Client: How can a binder hold a long, greasy stretch of helices with charged residues scattered along its edges?

Consultant: It has to cover the nonpolar side chains without crowding them or stranding a charge. Here that surface belongs to an ArsR/SmtB family transcription factor from Ensifer. All structures and binding changes we discuss are a computational model's predictions, not observations.

Client: The target sequence is: MIENEIFRALADPTRRAIFEKLADGSMNASALREGMDISQPAMSQHISVLRSAGLVKEQRQGRFVNYEVDPDGLAQVALWLAKYRAYWPARIEALKILLKDMDQ

The starting binder, a 91-residue minibinder with two helices, is: SKFLEEILKELKEALEELKDYKKIAKGLLEILREQVEKEKDSKNKPRKQALIEIVEEDIEVLEEMMELLKALAKILEKLLKKEEEKEEKKQ

This is the structural model for those sequences.
């Protein structure tokens, strides 16, 4: 099993939508909530998960907090992708072999 | 940047690979279902039914992965577009 914070972080459609908004530009939590039917505590938790995965970083300017996509997180996407591309060919071959052995 | 372009290319290649693996897995599933239907008095029937469940789960994982990669590709395309707009302003 590929253990991956990025996969878990982006498995949620709401977090994907938040990340997509941030790809358009940095913004604060209130701006992110516009057009989304979620509470401020729920938005805070979603942002926390994205930050924990390294996909989003905080930019503090005095009393204002903005969020933006973290380029270092995208490097981790590339590493994760390389692992997953190796997995599926081997998996499919194992299934074919197992079926062949059952049926002769 | 060149880095983002390379990741986007890899994502698109991975998406095509997953589509192929899903097609193969669905073909295996179809073969298994036909074999189970014809398997009347063999101890192989429960084994083939278990494999059907495994392949069904693999197909679900493949589909979830494809949705994730599509979302990531959209995000990378947006980031690349913003980089191109910044470079045009400098020119």
């Amino acid at each position: 099993m590929i253990e991956n914070e990025i996969f878990r972080a982006l498995a949620d459609p709401t977090r994907r939508a938040i990340f997509e908004k941030l790809a358009d530009g940095s913004m604060n939590a209130s701006a992110l909530r516009e057009g989304m039917d979620i509470s401020q505590p729920a938005m805070s938790q979603h942002i926390s998960v994205l930050r924990s995965a390294g996909l989003v970083k905080e930019q503090r300017q005095g009393r204002f907090v903005n969020y933006e996509v973290d380029p270092d997180g995208l490097a981790q996407v590339a590493l994760w992708l390389a692992k997953y591309r190796a997995y599926w060919p081997a998996r499919i071959e194992a299934l074919k072999i197992l079926l062949k052995d059952m049926d002769q | 940047s060149k880095f983002l372009e390379e990741i986007l290319k890899e994502l698109k290649e991975a998406l095509e690979e997953l589509k192929d693996y899903k097609k193969i897995a669905k073909g295996l599933l179809e073969i298994l279902r036909e074999q189970v239907e014809k398997e009347k008095d063999s101890k192989n029937k429960p084994r083939k039914q278990a494999l059907i469940e495994i392949v069904e789960e693999d197909i679900e994982v493949l589909e979830e992965m494809m949705e994730l990669l599509k979302a990531l590709a959209k995000i990378l395309e947006k980031l690349l577009k913003k980089e191109e707009e910044k470079e045009e302003k400098k020119q």

What happens with the binder mutations Tyr21 to Asp and Asn44 to Lys?

Consultant: The modelled interaction is essentially unchanged, so the starting binder remains the working design. Asp21 keeps the first helix against target Trp88 and Ile92 but loses Pro89, while Lys44 gives up a hydrogen bond to the target's Met102 backbone. New packing by binder Ile24 and Leu28 may compensate.

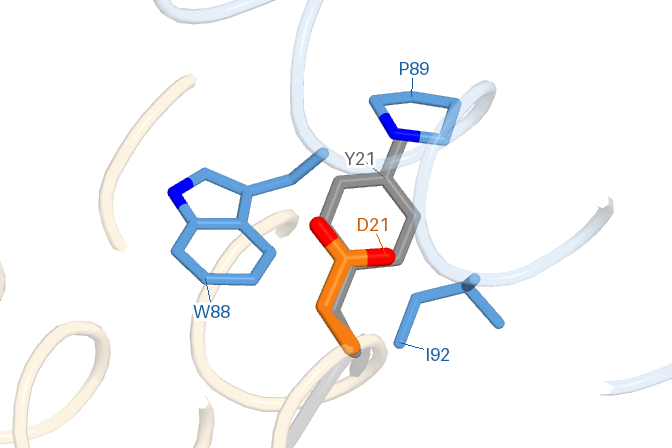
Tyr21 to Asp beside target Trp88, Pro89 and Ile92, with the old side chain gray, the new one orange and target residues blue. The close-ups each come from a single predicted structure, whose polar contacts are dashed; some don't hold up in repeat predictions, and the text doesn't count them.

Client: What about Arg47 to Ser, Leu62 to Met and Lys74 to Arg, in the second helix?

Consultant: Predicted binding holds level, and none is kept. Met62 still lies against target Trp88, and Arg74 preserves the salt bridge to target Glu20, as befits like-for-like swaps. Ser47 only grazes target Met102, suggesting that the arginine's contact there is dispensable.

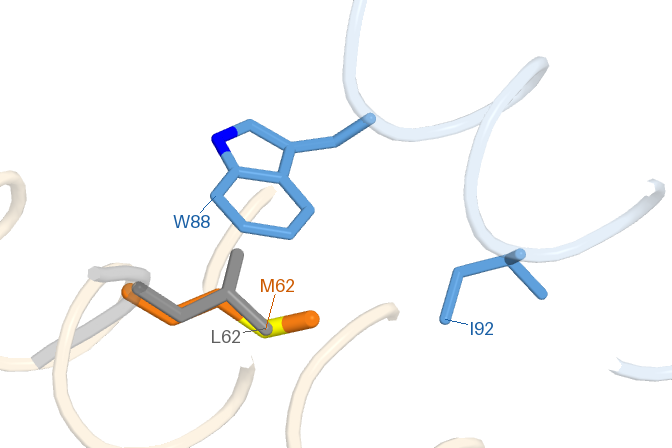
Leu62 to Met near target Trp88 and Ile92.

Client: And Leu51 to Phe, Val61 to Thr and Ile75 to Val?

Consultant: The modelled interaction gets stronger, and this variant becomes the working design. Phe51 adds target Leu95 to the Leu98, Leu99 and Met102 that leucine covered; a broad ring plausibly suits that nonpolar patch. Thr61 stays on target Trp88, and Val75 adds target Ala23 and Val69 to Phe19 and Glu20. The credit cannot be divided among them.

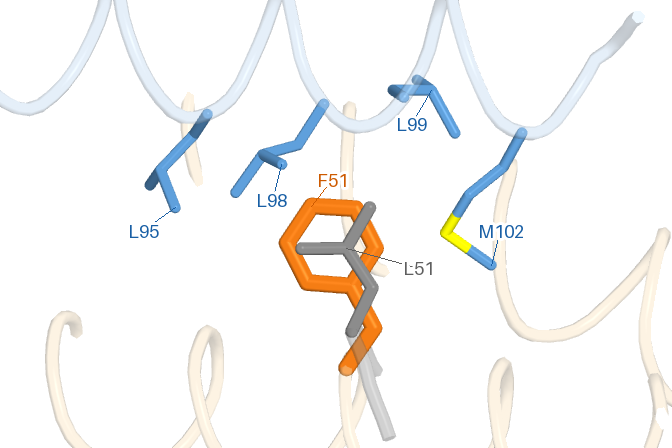
Leu51 to Phe among target Leu95, Leu98, Leu99 and Met102.

Client: From there, Phe51 to Val with Asp58 to Ala?

Consultant: Predicted binding gets much weaker, so both are dropped. Valine loses target Leu95 and Leu99. Alanine forfeits the salt bridge to target Arg91 and hardly reaches Trp88. Either loss could be responsible.

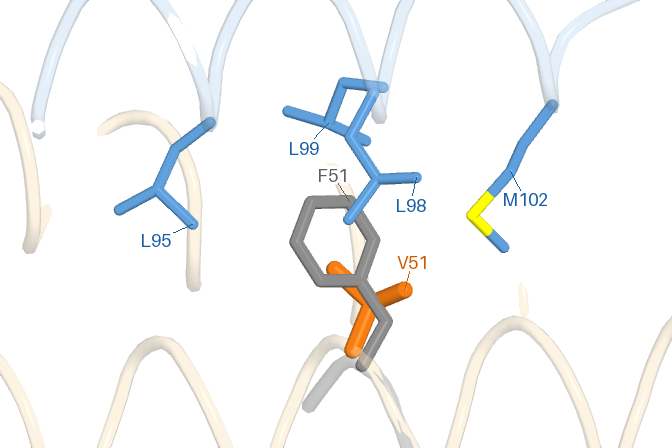
Phe51 to Val beside target Leu95, Leu98, Leu99 and Met102.

Client: How do Glu17 to Leu, Ala71 to Leu and Lys82 to Arg fare?

Consultant: They make no real difference in the model, and the working design stands. Where alanine met only target Arg16, Leu71 also reaches Leu10, Phe19 and Glu20. However, Leu17 loses the salt bridge to target Arg85, and Arg82 loses hydrogen bonds to the target's Ala23 and Asp24 backbone. Gains and losses may cancel.

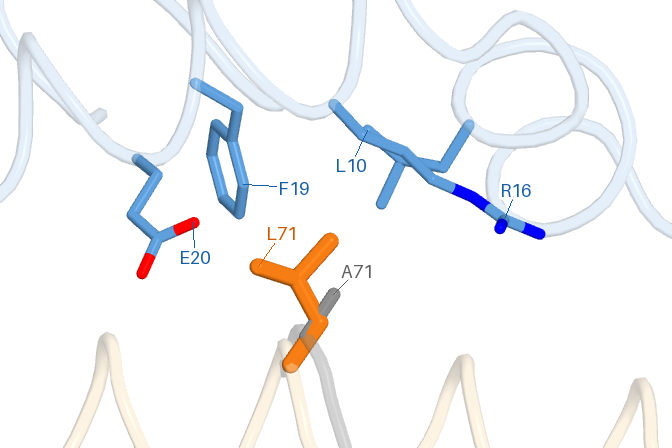
Ala71 to Leu with target Leu10, Arg16, Phe19 and Glu20.

Client: Suppose we take Met65 to Tyr and Leu76 to Trp?

Consultant: The computed interaction weakens sharply, and neither stays. Tyr65 keeps target Phe7 and Tyr84 but trades Trp80 for Trp88. Trp76 settles against target Leu74 and Val77, where leucine only brushed Leu74. These large rings may be hard to accommodate, though the contacts alone don't show why.

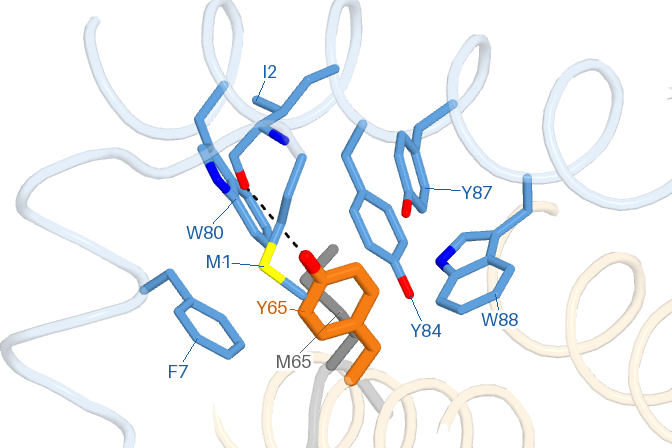
Met65 to Tyr near target Phe7, Trp80, Tyr84 and Trp88.

Client: In the first helix, Ile7 to Lys, Glu10 to Ala and Glu13 to Lys?

Consultant: This variant is much weaker in the model and is discarded. Lys7 brings charge to a nonpolar spot, keeping target Ala78 but losing Leu74. Ala10 sheds marginal contacts, and Lys13 replaces a salt bridge to target Arg85 with a nearby like charge, which probably repels it.

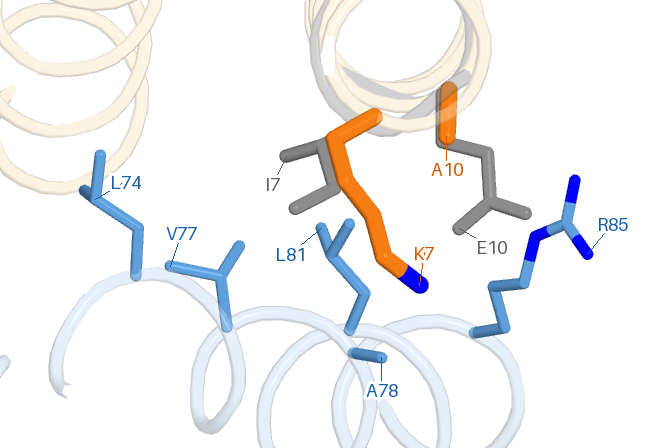
Ile7 to Lys and Glu10 to Ala near target Leu74, Ala78, Leu81 and Arg85.

Client: What comes of Ala71 to Leu alongside Leu72 to Phe?

Consultant: Predicted binding stays about the same, so neither is adopted. Leu71 again spreads beyond target Arg16, and Phe72 adds target Ile6, Leu55 and Leu74 to Leu10, Phe19 and Val77. Binder Val75 and Lys78 lose their hold on target Glu20, perhaps offsetting the extra packing.

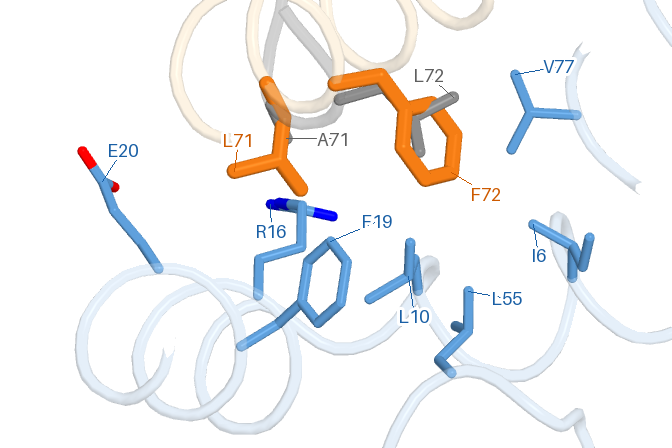
Leu72 to Phe and Ala71 to Leu near target Ile6, Leu10, Arg16 and Phe19.

Client: Val55 to Pro together with Lys82 to Arg?

Consultant: The modelled interaction gets weaker, and we keep the working design. Pro55 rests more fully on target Leu95 than valine, but proline lacks the backbone hydrogen a helix needs and may distort it. Arg82 retains the hydrogen bond to target Ala23 but lets go of Asp24.

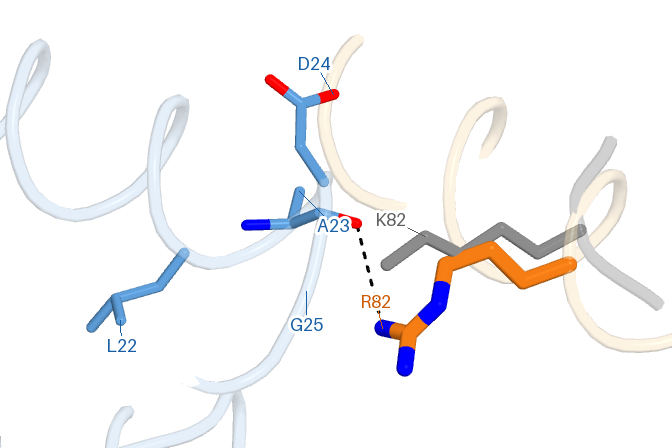
Lys82 to Arg beside target Ala23, Asp24 and Gly25.

Client: And Glu64 to Pro with Leu69 to Ala?

Consultant: The model makes the interaction far weaker, and both are set aside. Position 64 only skims target Phe7 either way, so any cost there probably comes from helix strain. Ala69 loses target Trp80 and nearly loses Leu81, likely leaving a gap where leucine sat.

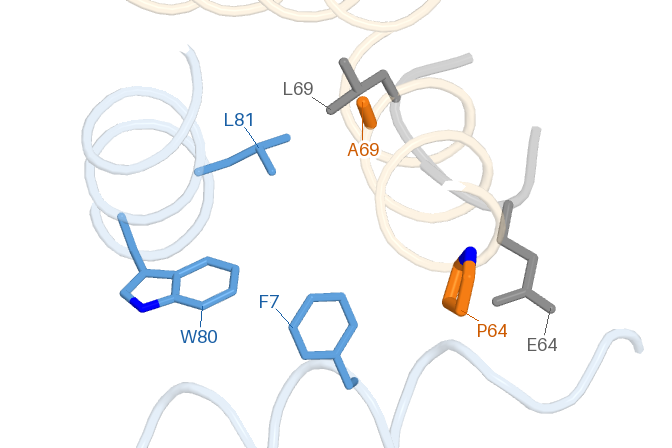
Leu69 to Ala and Glu64 to Pro near target Phe7, Trp80 and Leu81.

Client: How about Phe51 to Ile, Asp58 to Asn and Leu68 to Glu?

Consultant: Computed binding is much weaker, so nothing carries forward. Ile51, like valine, misses target Leu95 and Leu99. Asn58 reduces the salt bridge with target Arg91 to a hydrogen bond. Glu68 loses target Trp80 and puts a carboxylate against Phe7, Leu10 and Ala11, which cannot balance its charge. Each may contribute.

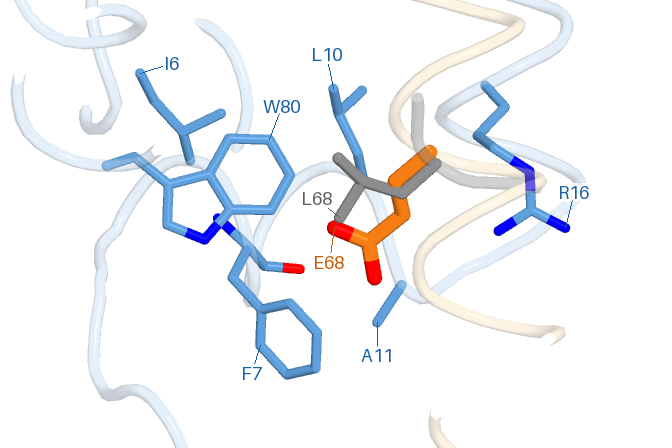
Leu68 to Glu among target Phe7, Leu10, Ala11 and Trp80.

Client: What do Ile24 to Val and Lys78 to Phe do?

Consultant: They weaken the predicted interaction and are not kept. Val24 sits more closely on target Ile92. Phe78 still lies against target Ala23 and Asp24, but cannot make lysine's salt bridge to Asp24 or hydrogen bond to the Glu20 backbone. This acidic edge seems to prefer a positive partner.

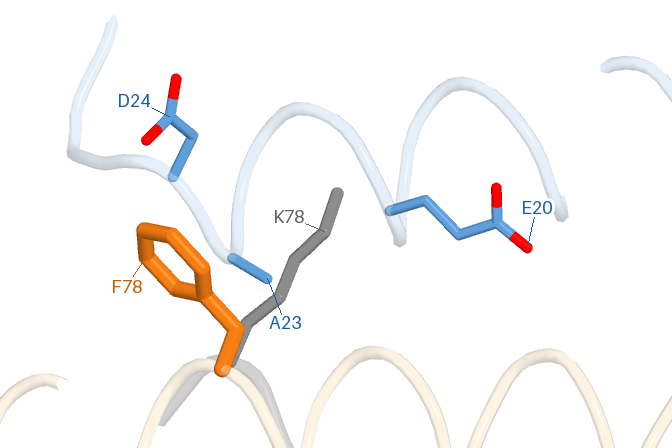
Lys78 to Phe beside target Glu20, Ala23 and Asp24.

Client: Ala14 to Trp and Leu72 to Val?

Consultant: Modelled binding hardly moves, and neither does the working design. Trp14 adds target Leu81 and Tyr84 to Arg85, while Val72 withdraws from target Leu10 and Phe19, keeping Val77. Either the changes offset each other or both positions tolerate a range of sizes.

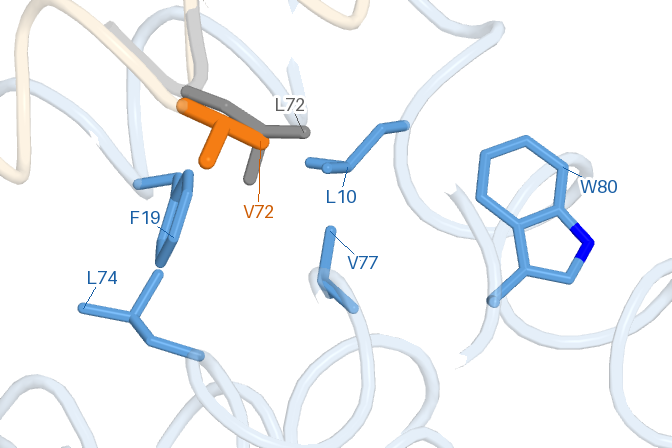
Leu72 to Val near target Leu10, Phe19 and Val77.

Client: What about Phe3 to Leu, Leu72 to Glu and Val75 to Tyr?

Consultant: The predicted interaction gets far weaker, and the variant is dropped. The model cannot place this binder reliably, so its new contacts are unknown. Phe3 had rested on target Ala75, while Leu72 and Val75 flanked target Phe19. Burying a charge or forcing in a ring there could plausibly disrupt the fit.

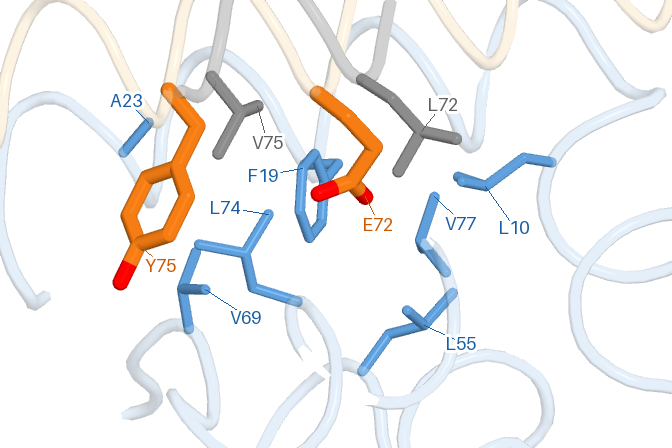
Val75 to Tyr and Leu72 to Glu near target Leu10, Phe19, Ala23 and Val77.

Client: And Leu11 to Phe with Met65 to Val?

Consultant: Binding gets stronger in the model, and both join the working design. Phe11 extends from target Leu81 to Val77 and Ala78, covering more nonpolar surface. Val65 releases target Phe7 but keeps Trp80 and Tyr84, and binder Thr61 now reaches that tyrosine too. A compact side chain may sit more easily among these rings, though neither mutation is tested alone.

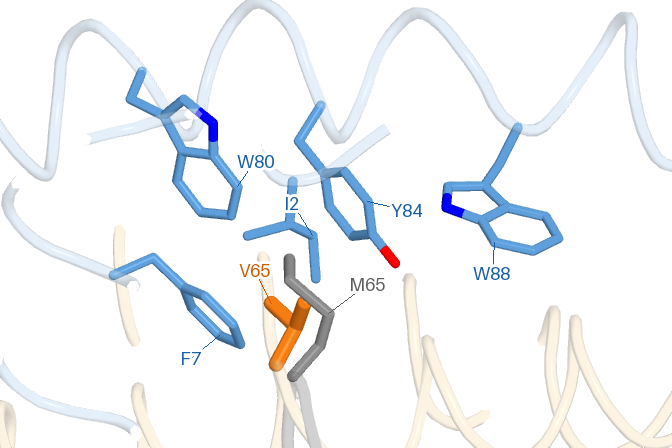
Met65 to Val among target Phe7, Trp80, Tyr84 and Trp88.

Client: Then Leu4 to Ile, Leu28 to Phe and Leu62 to Lys?

Consultant: The modelled interaction becomes much weaker, so all are rejected. Ile4 moves closer to target Pro71. Phe28 leaves target Lys96 for the Leu95, Leu98, Leu99 and Met102 patch, possibly crowding binder Phe51. Lys62 nearly loses target Trp88, which both leucine and methionine covered.

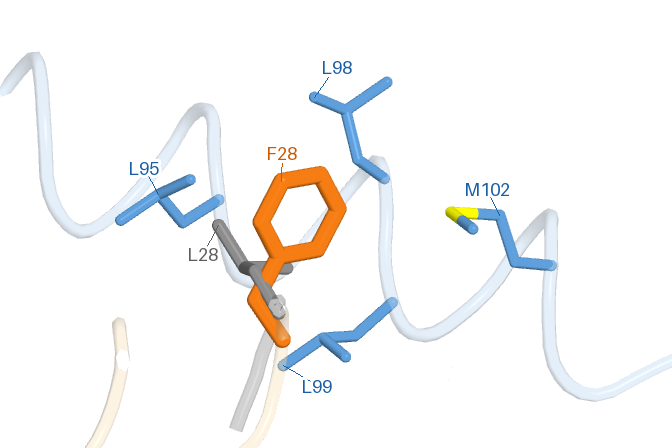
Leu28 to Phe near target Leu95, Leu98, Leu99 and Met102, with the old binder overlaid on the new pose.

Client: How do Ala14 to Leu and Val65 to Ile compare?

Consultant: Predicted binding gets weaker, and the working design stays. Leu14 keeps target Leu81 but loses Arg85. Ile65 shifts from target Trp80 and Tyr84 to Trp88. Since tryptophan was tolerated at 14, albeit with another mutation, I suspect the shift at 65 more.

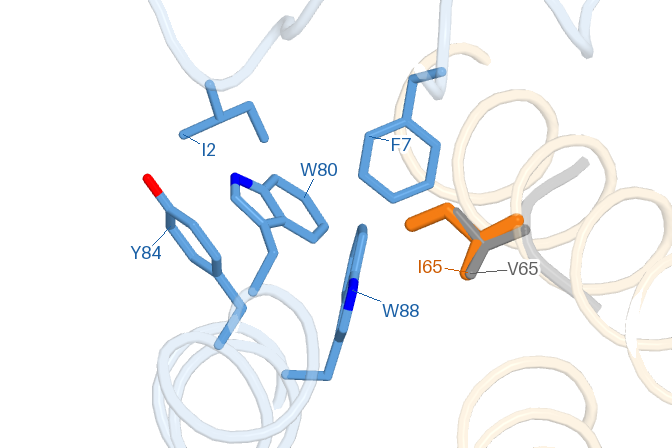
Val65 to Ile near target Trp80, Tyr84 and Trp88.

Client: And Leu32 to Ile with Ala71 to Leu?

Consultant: The modelled interaction gets stronger, and both are kept. Ile32 retains target Leu99. Leu71 lies against target Leu10, Arg16 and Glu20, where alanine scarcely touched the latter two. That added packing may help, but Leu71 brought no net gain in earlier variants, so its benefit could depend on the accompanying residues.

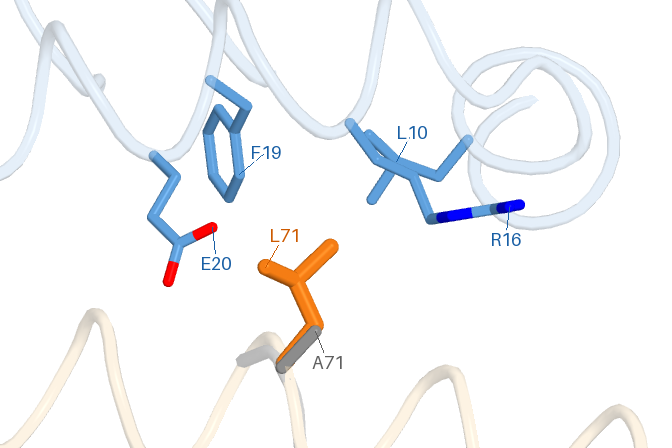
Ala71 to Leu beside target Leu10, Arg16 and Glu20.

Client: Which design is best overall?

Consultant: That last one, whose predicted interaction is far stronger than the start's, with a confidently modelled interface. It carries Phe11, Ile32, Phe51, Thr61, Val65, Leu71 and Val75.

Its sequence is: SKFLEEILKEFKEALEELKDYKKIAKGLLEIIREQVEKEKDSKNKPRKQAFIEIVEEDIETLEEVMELLKLLAKVLEKLLKKEEEKEEKKQ

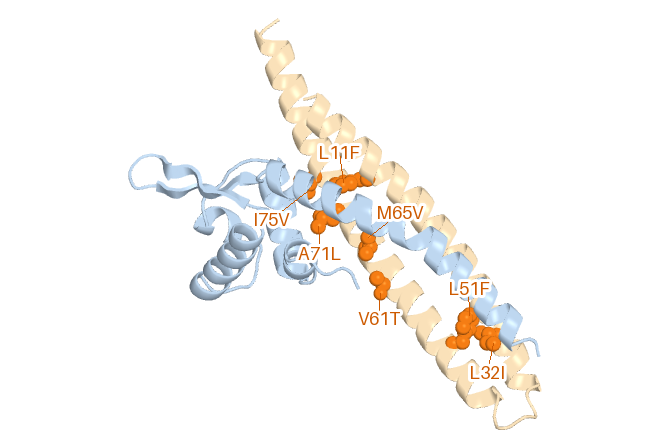
The final complex, with the target pale blue, the binder pale orange and side chains that differ from the start as orange spheres.

Client: So what does this target want from a binder?

Consultant: The predictions favor a continuous nonpolar face, sized to each site. Binder positions 51 and 11 suit phenylalanine, over target Leu95 to Met102 and Val77 to Leu81 respectively. Compact valines suit 65, against target Trp80 and Tyr84, and 75, against target Phe19. Binder positions 7, 28, 62, 68, 69, 71 and 72 do well with leucine or isoleucine.

At the edges, the model favors complementary charges: binder Asp58 with target Arg91, binder Lys74 and Lys78 with target Glu20 and Asp24, and no positive charge facing target Arg85. Because mutations came in groups, these preferences are inferences. The predictions argue against prolines within the second helix, charges on the nonpolar face, shrinking 51 or 69, and adding bulk merely to touch more of the target.